Target, a carboxymuconolactone decarboxylase family protein from Candidatus Jordarchaeia archaeon: MSPKGEEALKAFQKFSEEFPEDFKRFTAFAAKPYAFFDPKTRELIITTILATKGYESEFKFHLNELVRNGFTVEELRNLLLLILTYLGAPKFLQVFRWCKEEGKL

Starting binder, a 118-residue nanobody: QVKLEESGGGLVQAGGSLRLSCAASGRTLSSYLMGWFRQTPGKERELVAAILPSGGTAHYADSVKGRFTISRDNAKSTVYLQMNSLKPEDTAVYYCAALRIPPIYFYWGPGTQVTVSS

This is the structural model for those sequences.
Amino acid sequence: MSPKGEEALKAFQKFSEEFPEDFKRFTAFAAKPYAFFDPKTRELIITTILATKGYESEFKFHLNELVRNGFTVEELRNLLLLILTYLGAPKFLQVFRWCKEEGKL
Amino acid sequence: QVKLEESGGGLVQAGGSLRLSCAASGRTLSSYLMGWFRQTPGKERELVAAILPSGGTAHYADSVKGRFTISRDNAKSTVYLQMNSLKPEDTAVYYCAALRIPPIYFYWGPGTQVTVSS
Repeated sequence: MSPKGEEALKAFQKFSEEFPEDFKRFTAFAAKPYAFFDPKTRELIITTILATKGYESEFKFHLNELVRNGFTVEELRNLLLLILTYLGAPKFLQVFRWCKEEGKL
Repeated sequence: QVKLEESGGGLVQAGGSLRLSCAASGRTLSSYLMGWFRQTPGKERELVAAILPSGGTAHYADSVKGRFTISRDNAKSTVYLQMNSLKPEDTAVYYCAALRIPPIYFYWGPGTQVTVSS
């Protein structure tokens, strides 16, 4: 885990200790989509949302999870075509680069 | 990636006890917040207990406080739920969960059935 990852985890632990009822509520509702959607569908939705927001490292993490859950190269190419159609060439080229850097294209 | 598998479920009479185990493979649990959830048919999964990576702090649903104890053994990559004074209302499928931060990501086991008869 990176130094920033350790810092985020420590902050979350502090949150749970100082706000135990809110922590329990947060954990319960945050877990719902992970039980509701099958993993492939869930990761497709999250990865697509992250693509629109420019969150590169978060996109790459969820892209890797999406592929691990069975998303194919053909499916990824068609996702990129949808991004091109609805968000334009600049966003398409950015997300295409991210996919190449992760070795998924 | 973390793969979780629960064991220890079964049928027990009210007032009895069970100990659930959750074994992890693929990665160490030492950096994950671990938890137990339960679900009855037609209802959402609800949090039962959670334990911090450090193993010192645990959180419980109000309905199980004083009766259930969560613990973790990071050396064995295992999390436990000791369930005492069981009630018919505790009947559910119990799921082990691992929470990664960052980013927020939940891993689930397939679940183990606990049935409490009166």

The site is almost entirely helical. Target L9, F12, F23 and F26 offer nonpolar surface to the binder's CDR loops, and CDR3 also reaches target A30, A31, Y34, F61 and H62, near the acidic E43 and E65. Numbering is sequential along each chain and follows no antibody scheme. None of these binders has been made or assayed, and all structures and outcomes are computed.

The first design carries P103Y, replacing a CDR3 proline that rests on target F61. Its predicted grip on the target is thereby tightened. Y103 keeps that contact, reaches target E58 and forms a backbone hydrogen bond to target H62, while binder F106 gains one to target Y34. A larger side chain and a less constrained backbone may both help. This design becomes the running best.

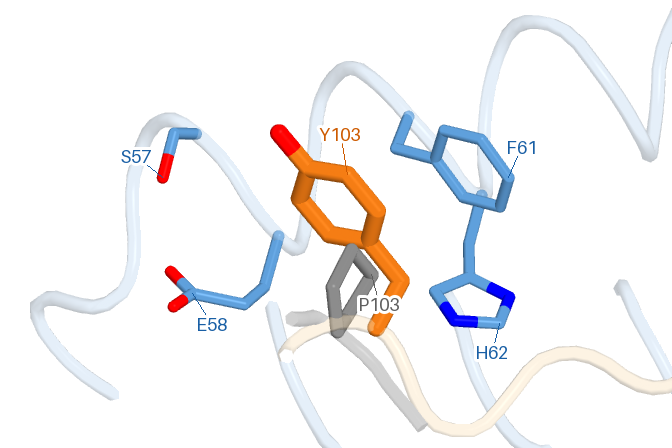
P103Y beside target S57, E58, F61 and H62, with the old side chain gray, the new one orange and target residues blue. Here and below, any dashes link polar atoms that lie close in one sampled model; some don't hold up in repeat predictions, and the text doesn't count them.

In CDR2, L52 touches target Q13 and F23. If the binder is given L52F, it is predicted to bind the target better. F52 adds contacts with target L9, F12 and S16, and binder T57 now engages target Q13 and E17. The ring appears to fill a largely nonpolar space that leucine leaves open. The running best now carries P103Y and L52F.

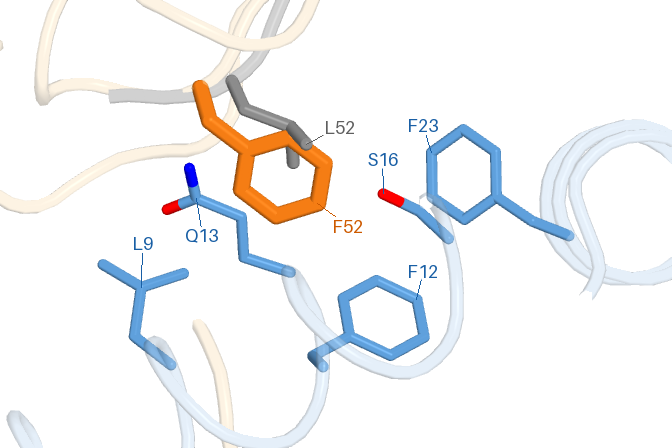
L52F among target L9, F12, Q13, S16 and F23.

I104 in CDR3 lies against target F26. Introduced into this binder, I104W is predicted to be a neutral change for binding. Tryptophan touches target F12 as well as F26, so an added contact need not bring a benefit. The running best is unchanged.

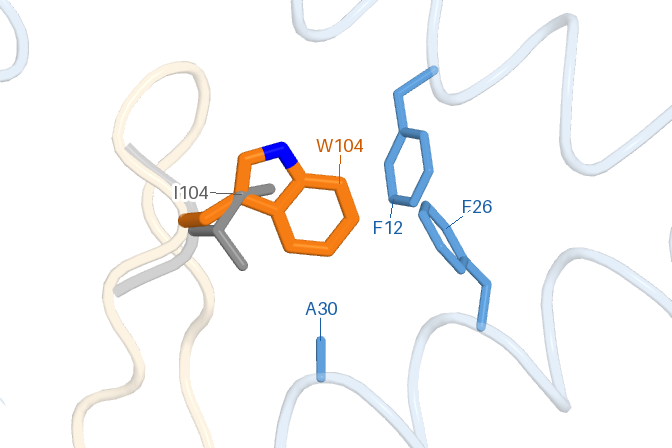
I104W with target F12, F26 and A30.

The binder is next altered by P102D, at a CDR3 proline that meets target A8. Its modelled grip stays about as it was. D102 touches target G5 instead, and binder Y103 picks up target S57. The position seems to tolerate a charge, but the substitution is not carried forward.

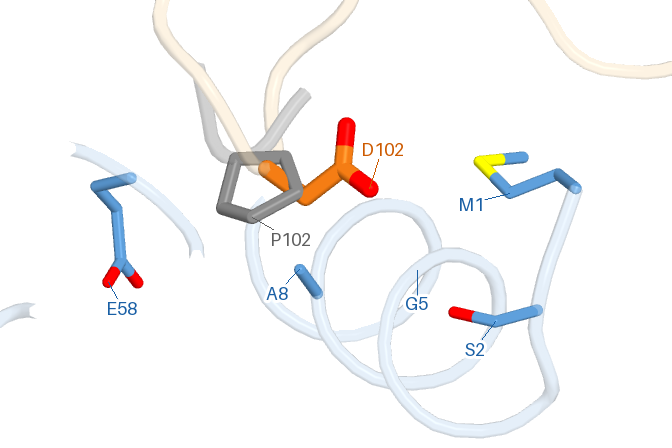
P102D near target M1, S2, G5, A8 and E58.

F106 in CDR3 sits against target A30, A31 and Y34, with a backbone hydrogen bond to Y34. Given F106W, the binder is predicted to bind worse than the running best. W106 touches target T27 and Y34 but loses the alanines and the hydrogen bond, suggesting that the larger ring cannot settle in the same place.

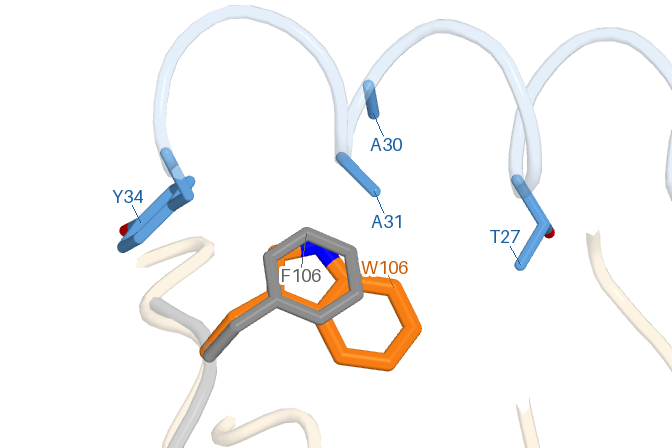
F106W with target T27, A30, A31 and Y34.

L99 in CDR3 contacts target F12. Introduced into the running best, L99A is a predicted setback for binding. Alanine makes no lasting contact, and binder Y103 and F106 lose their backbone hydrogen bonds to the target. Leucine may therefore brace the loop as well as cover F12. A new salt bridge from binder R100 to target E58 does not make up the loss.

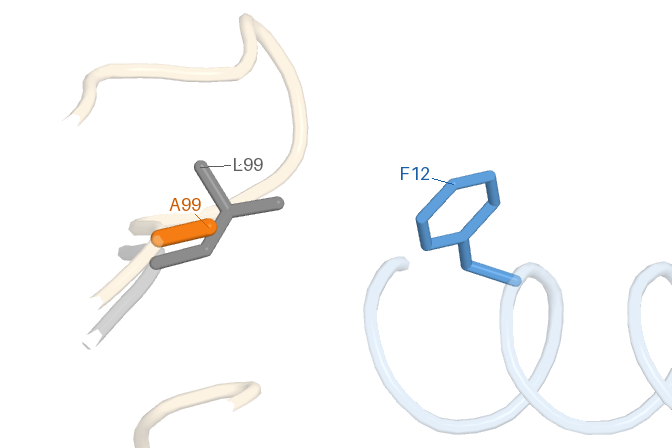
L99A beside target F12.

The running best is altered by H59M, at a CDR2 histidine that hydrogen-bonds to target S16 and lies against S16, P20, F23 and K24. Its computed grip is thereby loosened. Methionine retains only target F23 and K24, probably because a flexible nonpolar chain replaces neither the ring's shape nor its hydrogen bond.

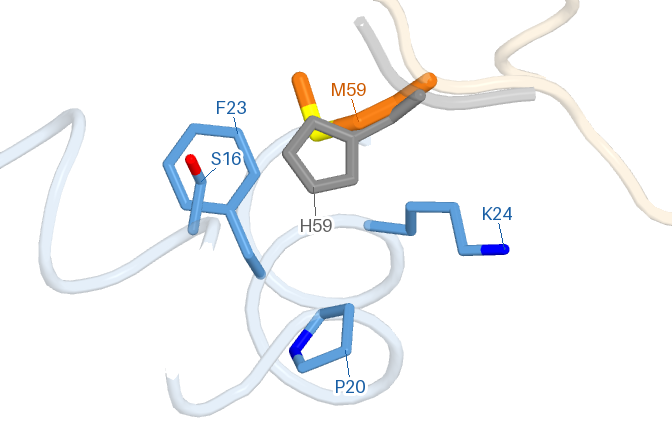
H59M among target S16, P20, F23 and K24.

Binder Y103 touches target E58 and F61 and bonds through its backbone to target H62. If the running best is given Y103P, it is expected to bind the target worse. The restored proline only grazes E58 and H62, and binder F106 loses its hydrogen bond to target Y34. This mirrors the first design and suggests that tyrosine still matters with binder F52 present.

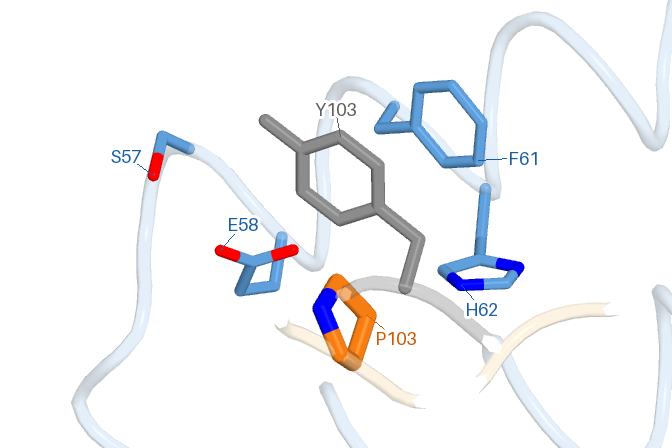
Y103P with target S57, E58, F61 and H62.

T57 in CDR2 touches and hydrogen-bonds to target Q13 and E17. Introduced here, T57N is expected to be neutral for binding. Asparagine bonds to target S16 instead, so one polar arrangement apparently stands in for another. The running best keeps threonine.

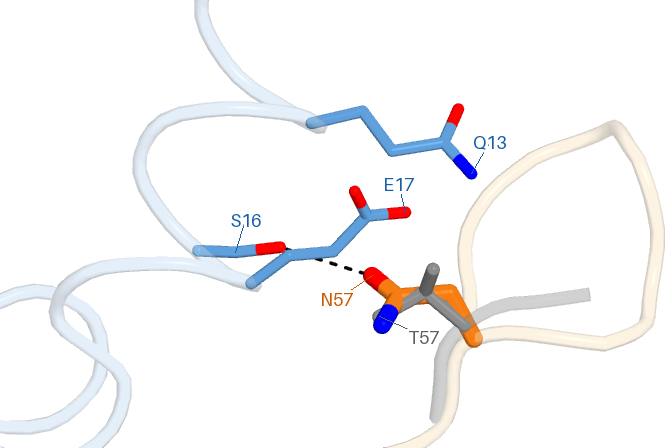
T57N near target Q13, S16 and E17.

The binder is altered by Y105R, at a CDR3 tyrosine that lies among target E43, F61, H62 and E65 and hydrogen-bonds to E65. Its predicted hold is thereby weakened. Arginine touches target Y34, F61 and H62 and forms salt bridges with E43 and E65, but it approaches the like-charged target R42, and binder F106 loses its backbone hydrogen bond. Repulsion and the missing ring may outweigh the new ion pairs.

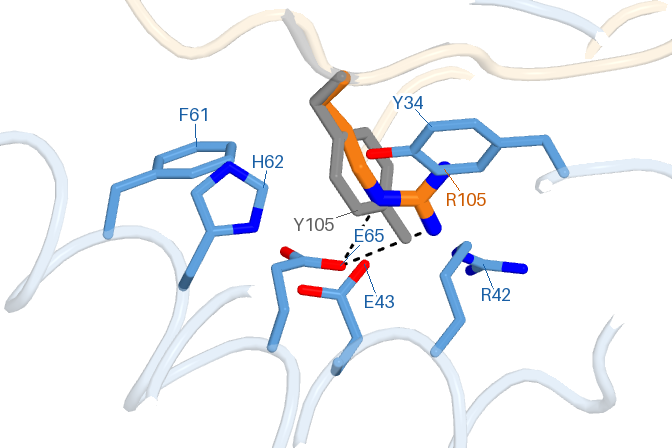
Y105R among target Y34, R42, E43, F61, H62 and E65.

The next design returns to binder H59, which spans target S16, P20, F23 and K24. Given H59N, the running best is predicted to bind less well. Like methionine, asparagine keeps F23 and K24 but loses P20 and the hydrogen bond to S16. Polarity alone seems insufficient without the reach and shape of histidine.

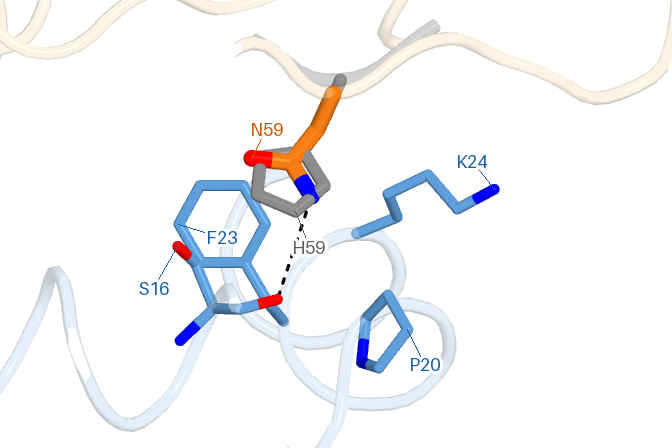
H59N with target S16, P20, F23 and K24.

F106M replaces the binder ring that covers target A30, A31 and Y34. Introduced into the running best, it is a computed setback for binding. Methionine preserves these contacts and the backbone hydrogen bond, so the contacts do not explain the result. A rigid, flat ring may simply fit more closely.

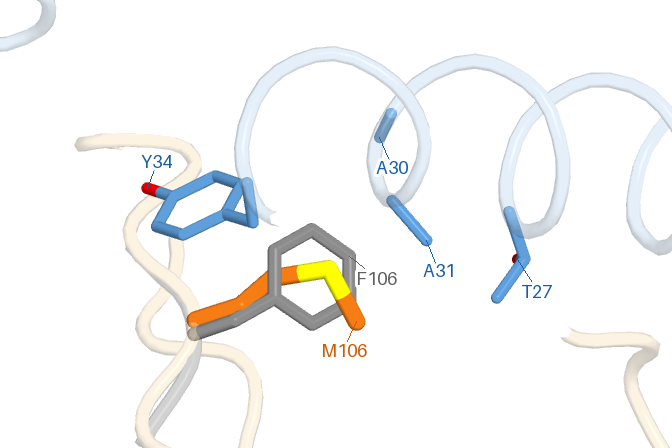
F106M beside target T27, A30, A31 and Y34.

The running best is altered by F106I, again opposite target A30, A31 and Y34. Its modelled grip is thereby loosened. Isoleucine keeps A31 and Y34 but loses A30 and the backbone hydrogen bond, while binder Y103 parts from target F61 and H62. The branched side chain may shift the loop.

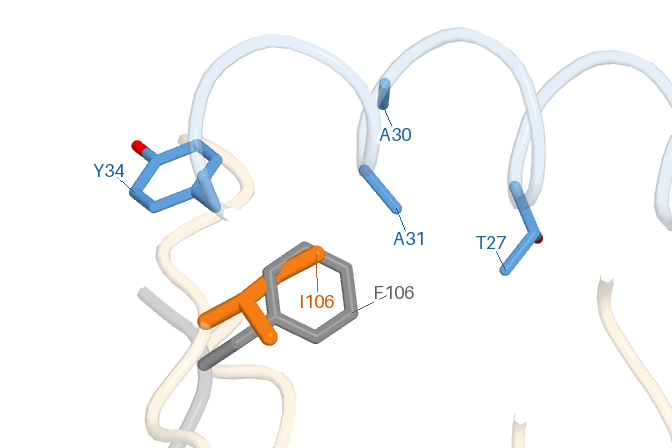
F106I with target T27, A30, A31 and Y34.

If the binder is instead given F106N, at the same contact with target A30, A31 and Y34, it is predicted to bind far worse. No reliable arrangement of the complex emerges, so new contacts cannot be described. A small polar amide is plausibly a poor match for this nonpolar patch.

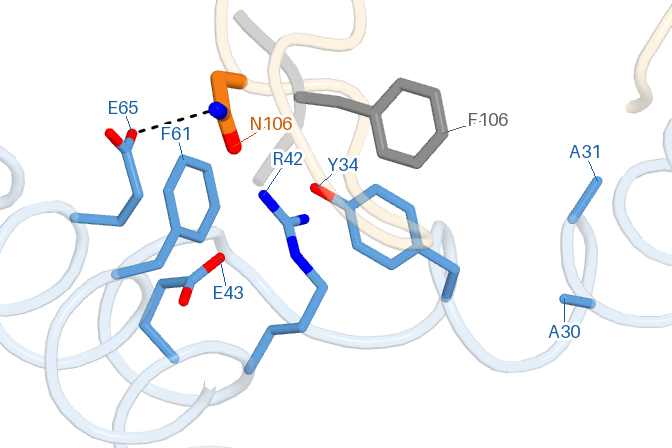
F106N with target A30, A31, Y34, R42, E43, F61 and E65.

F52 in CDR2 nestles among target L9, F12, Q13, S16 and F23. Introduced into the running best, F52N is an expected setback for binding. Asparagine only brushes target S16 and E17, and binder T57 loses its hydrogen bond to target Q13. Together with the leucine comparison, this suggests that the position rewards nonpolar bulk.

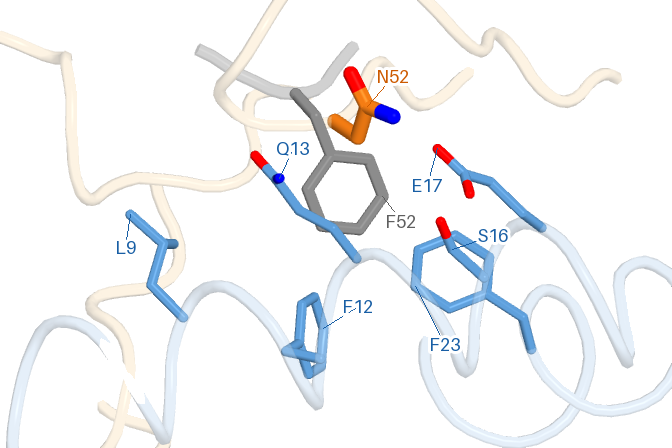
F52N among target L9, F12, Q13, S16, E17 and F23.

The binder is altered by F106E, placing an acid where phenylalanine meets target A30, A31 and Y34. Its predicted grip is greatly loosened relative to the running best. The binder's placement is too uncertain to assign contacts. Burying a charge against alanines and an aromatic ring would probably be costly.

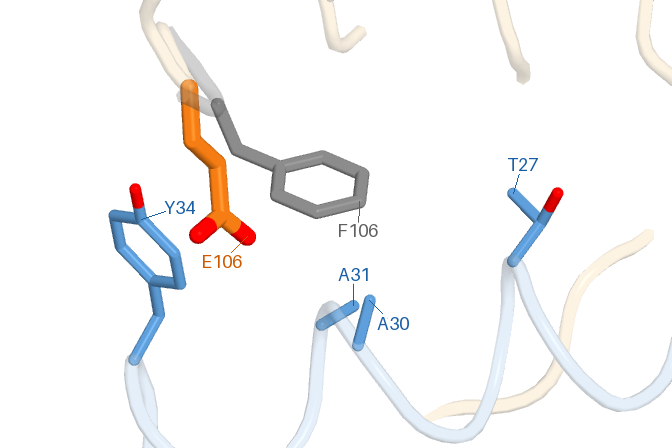
F106E laid onto the earlier design's pose, with target T27, A30, A31 and Y34.

Binder Y105 contacts target E43, F61, H62 and E65, with a hydrogen bond to E65. If the binder is given Y105F, it is expected to bind about as well as the running best. Phenylalanine keeps the packing without the hydrogen bond, implying that the ring matters more than the hydroxyl. The substitution is not carried forward.

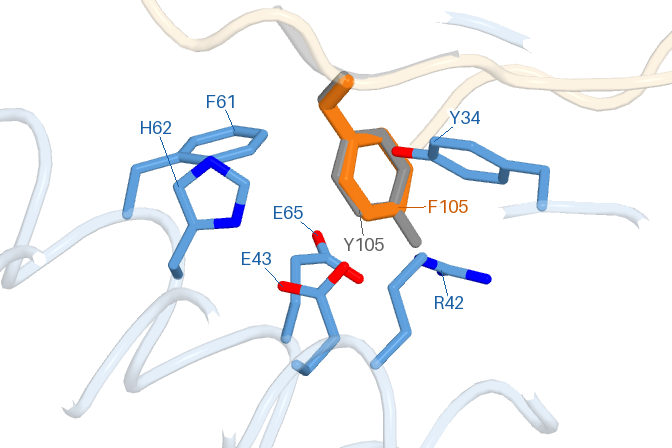
Y105F among target Y34, R42, E43, F61, H62 and E65.

The best design overall carries L52F and P103Y. It is predicted to bind far better than the starting binder, with moderate confidence in the modelled interface.

Final binder: QVKLEESGGGLVQAGGSLRLSCAASGRTLSSYLMGWFRQTPGKERELVAAIFPSGGTAHYADSVKGRFTISRDNAKSTVYLQMNSLKPEDTAVYYCAALRIPYIYFYWGPGTQVTVSS

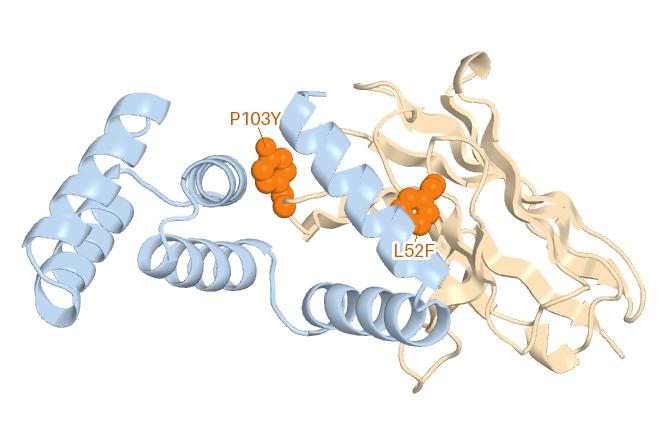
The whole final complex, with the target pale blue, the binder pale orange and the side chains introduced by L52F and P103Y as orange spheres.

The predictions favor a binder that presents well-fitted rings to this target's helices. In CDR2, they favor F52 against target L9, F12 and F23, and H59 for packing combined with a hydrogen bond to target S16. In CDR3, they favor L99 on target F12, Y103 by target E58 and F61, and either tyrosine or phenylalanine at 105 against target F61 and H62. At binder position 106, facing target A30, A31 and Y34, phenylalanine is preferred to every replacement tried.

The predictions argue most strongly against asparagine or glutamate at binder position 106. They also disfavor a larger ring or a nonaromatic chain there, smaller side chains at 52 and 99, methionine or asparagine at 59, proline at 103, and arginine at 105 despite the nearby acids. Binder positions 57, 102 and 104 each tolerate the one substitution tried, with no predicted gain in binding.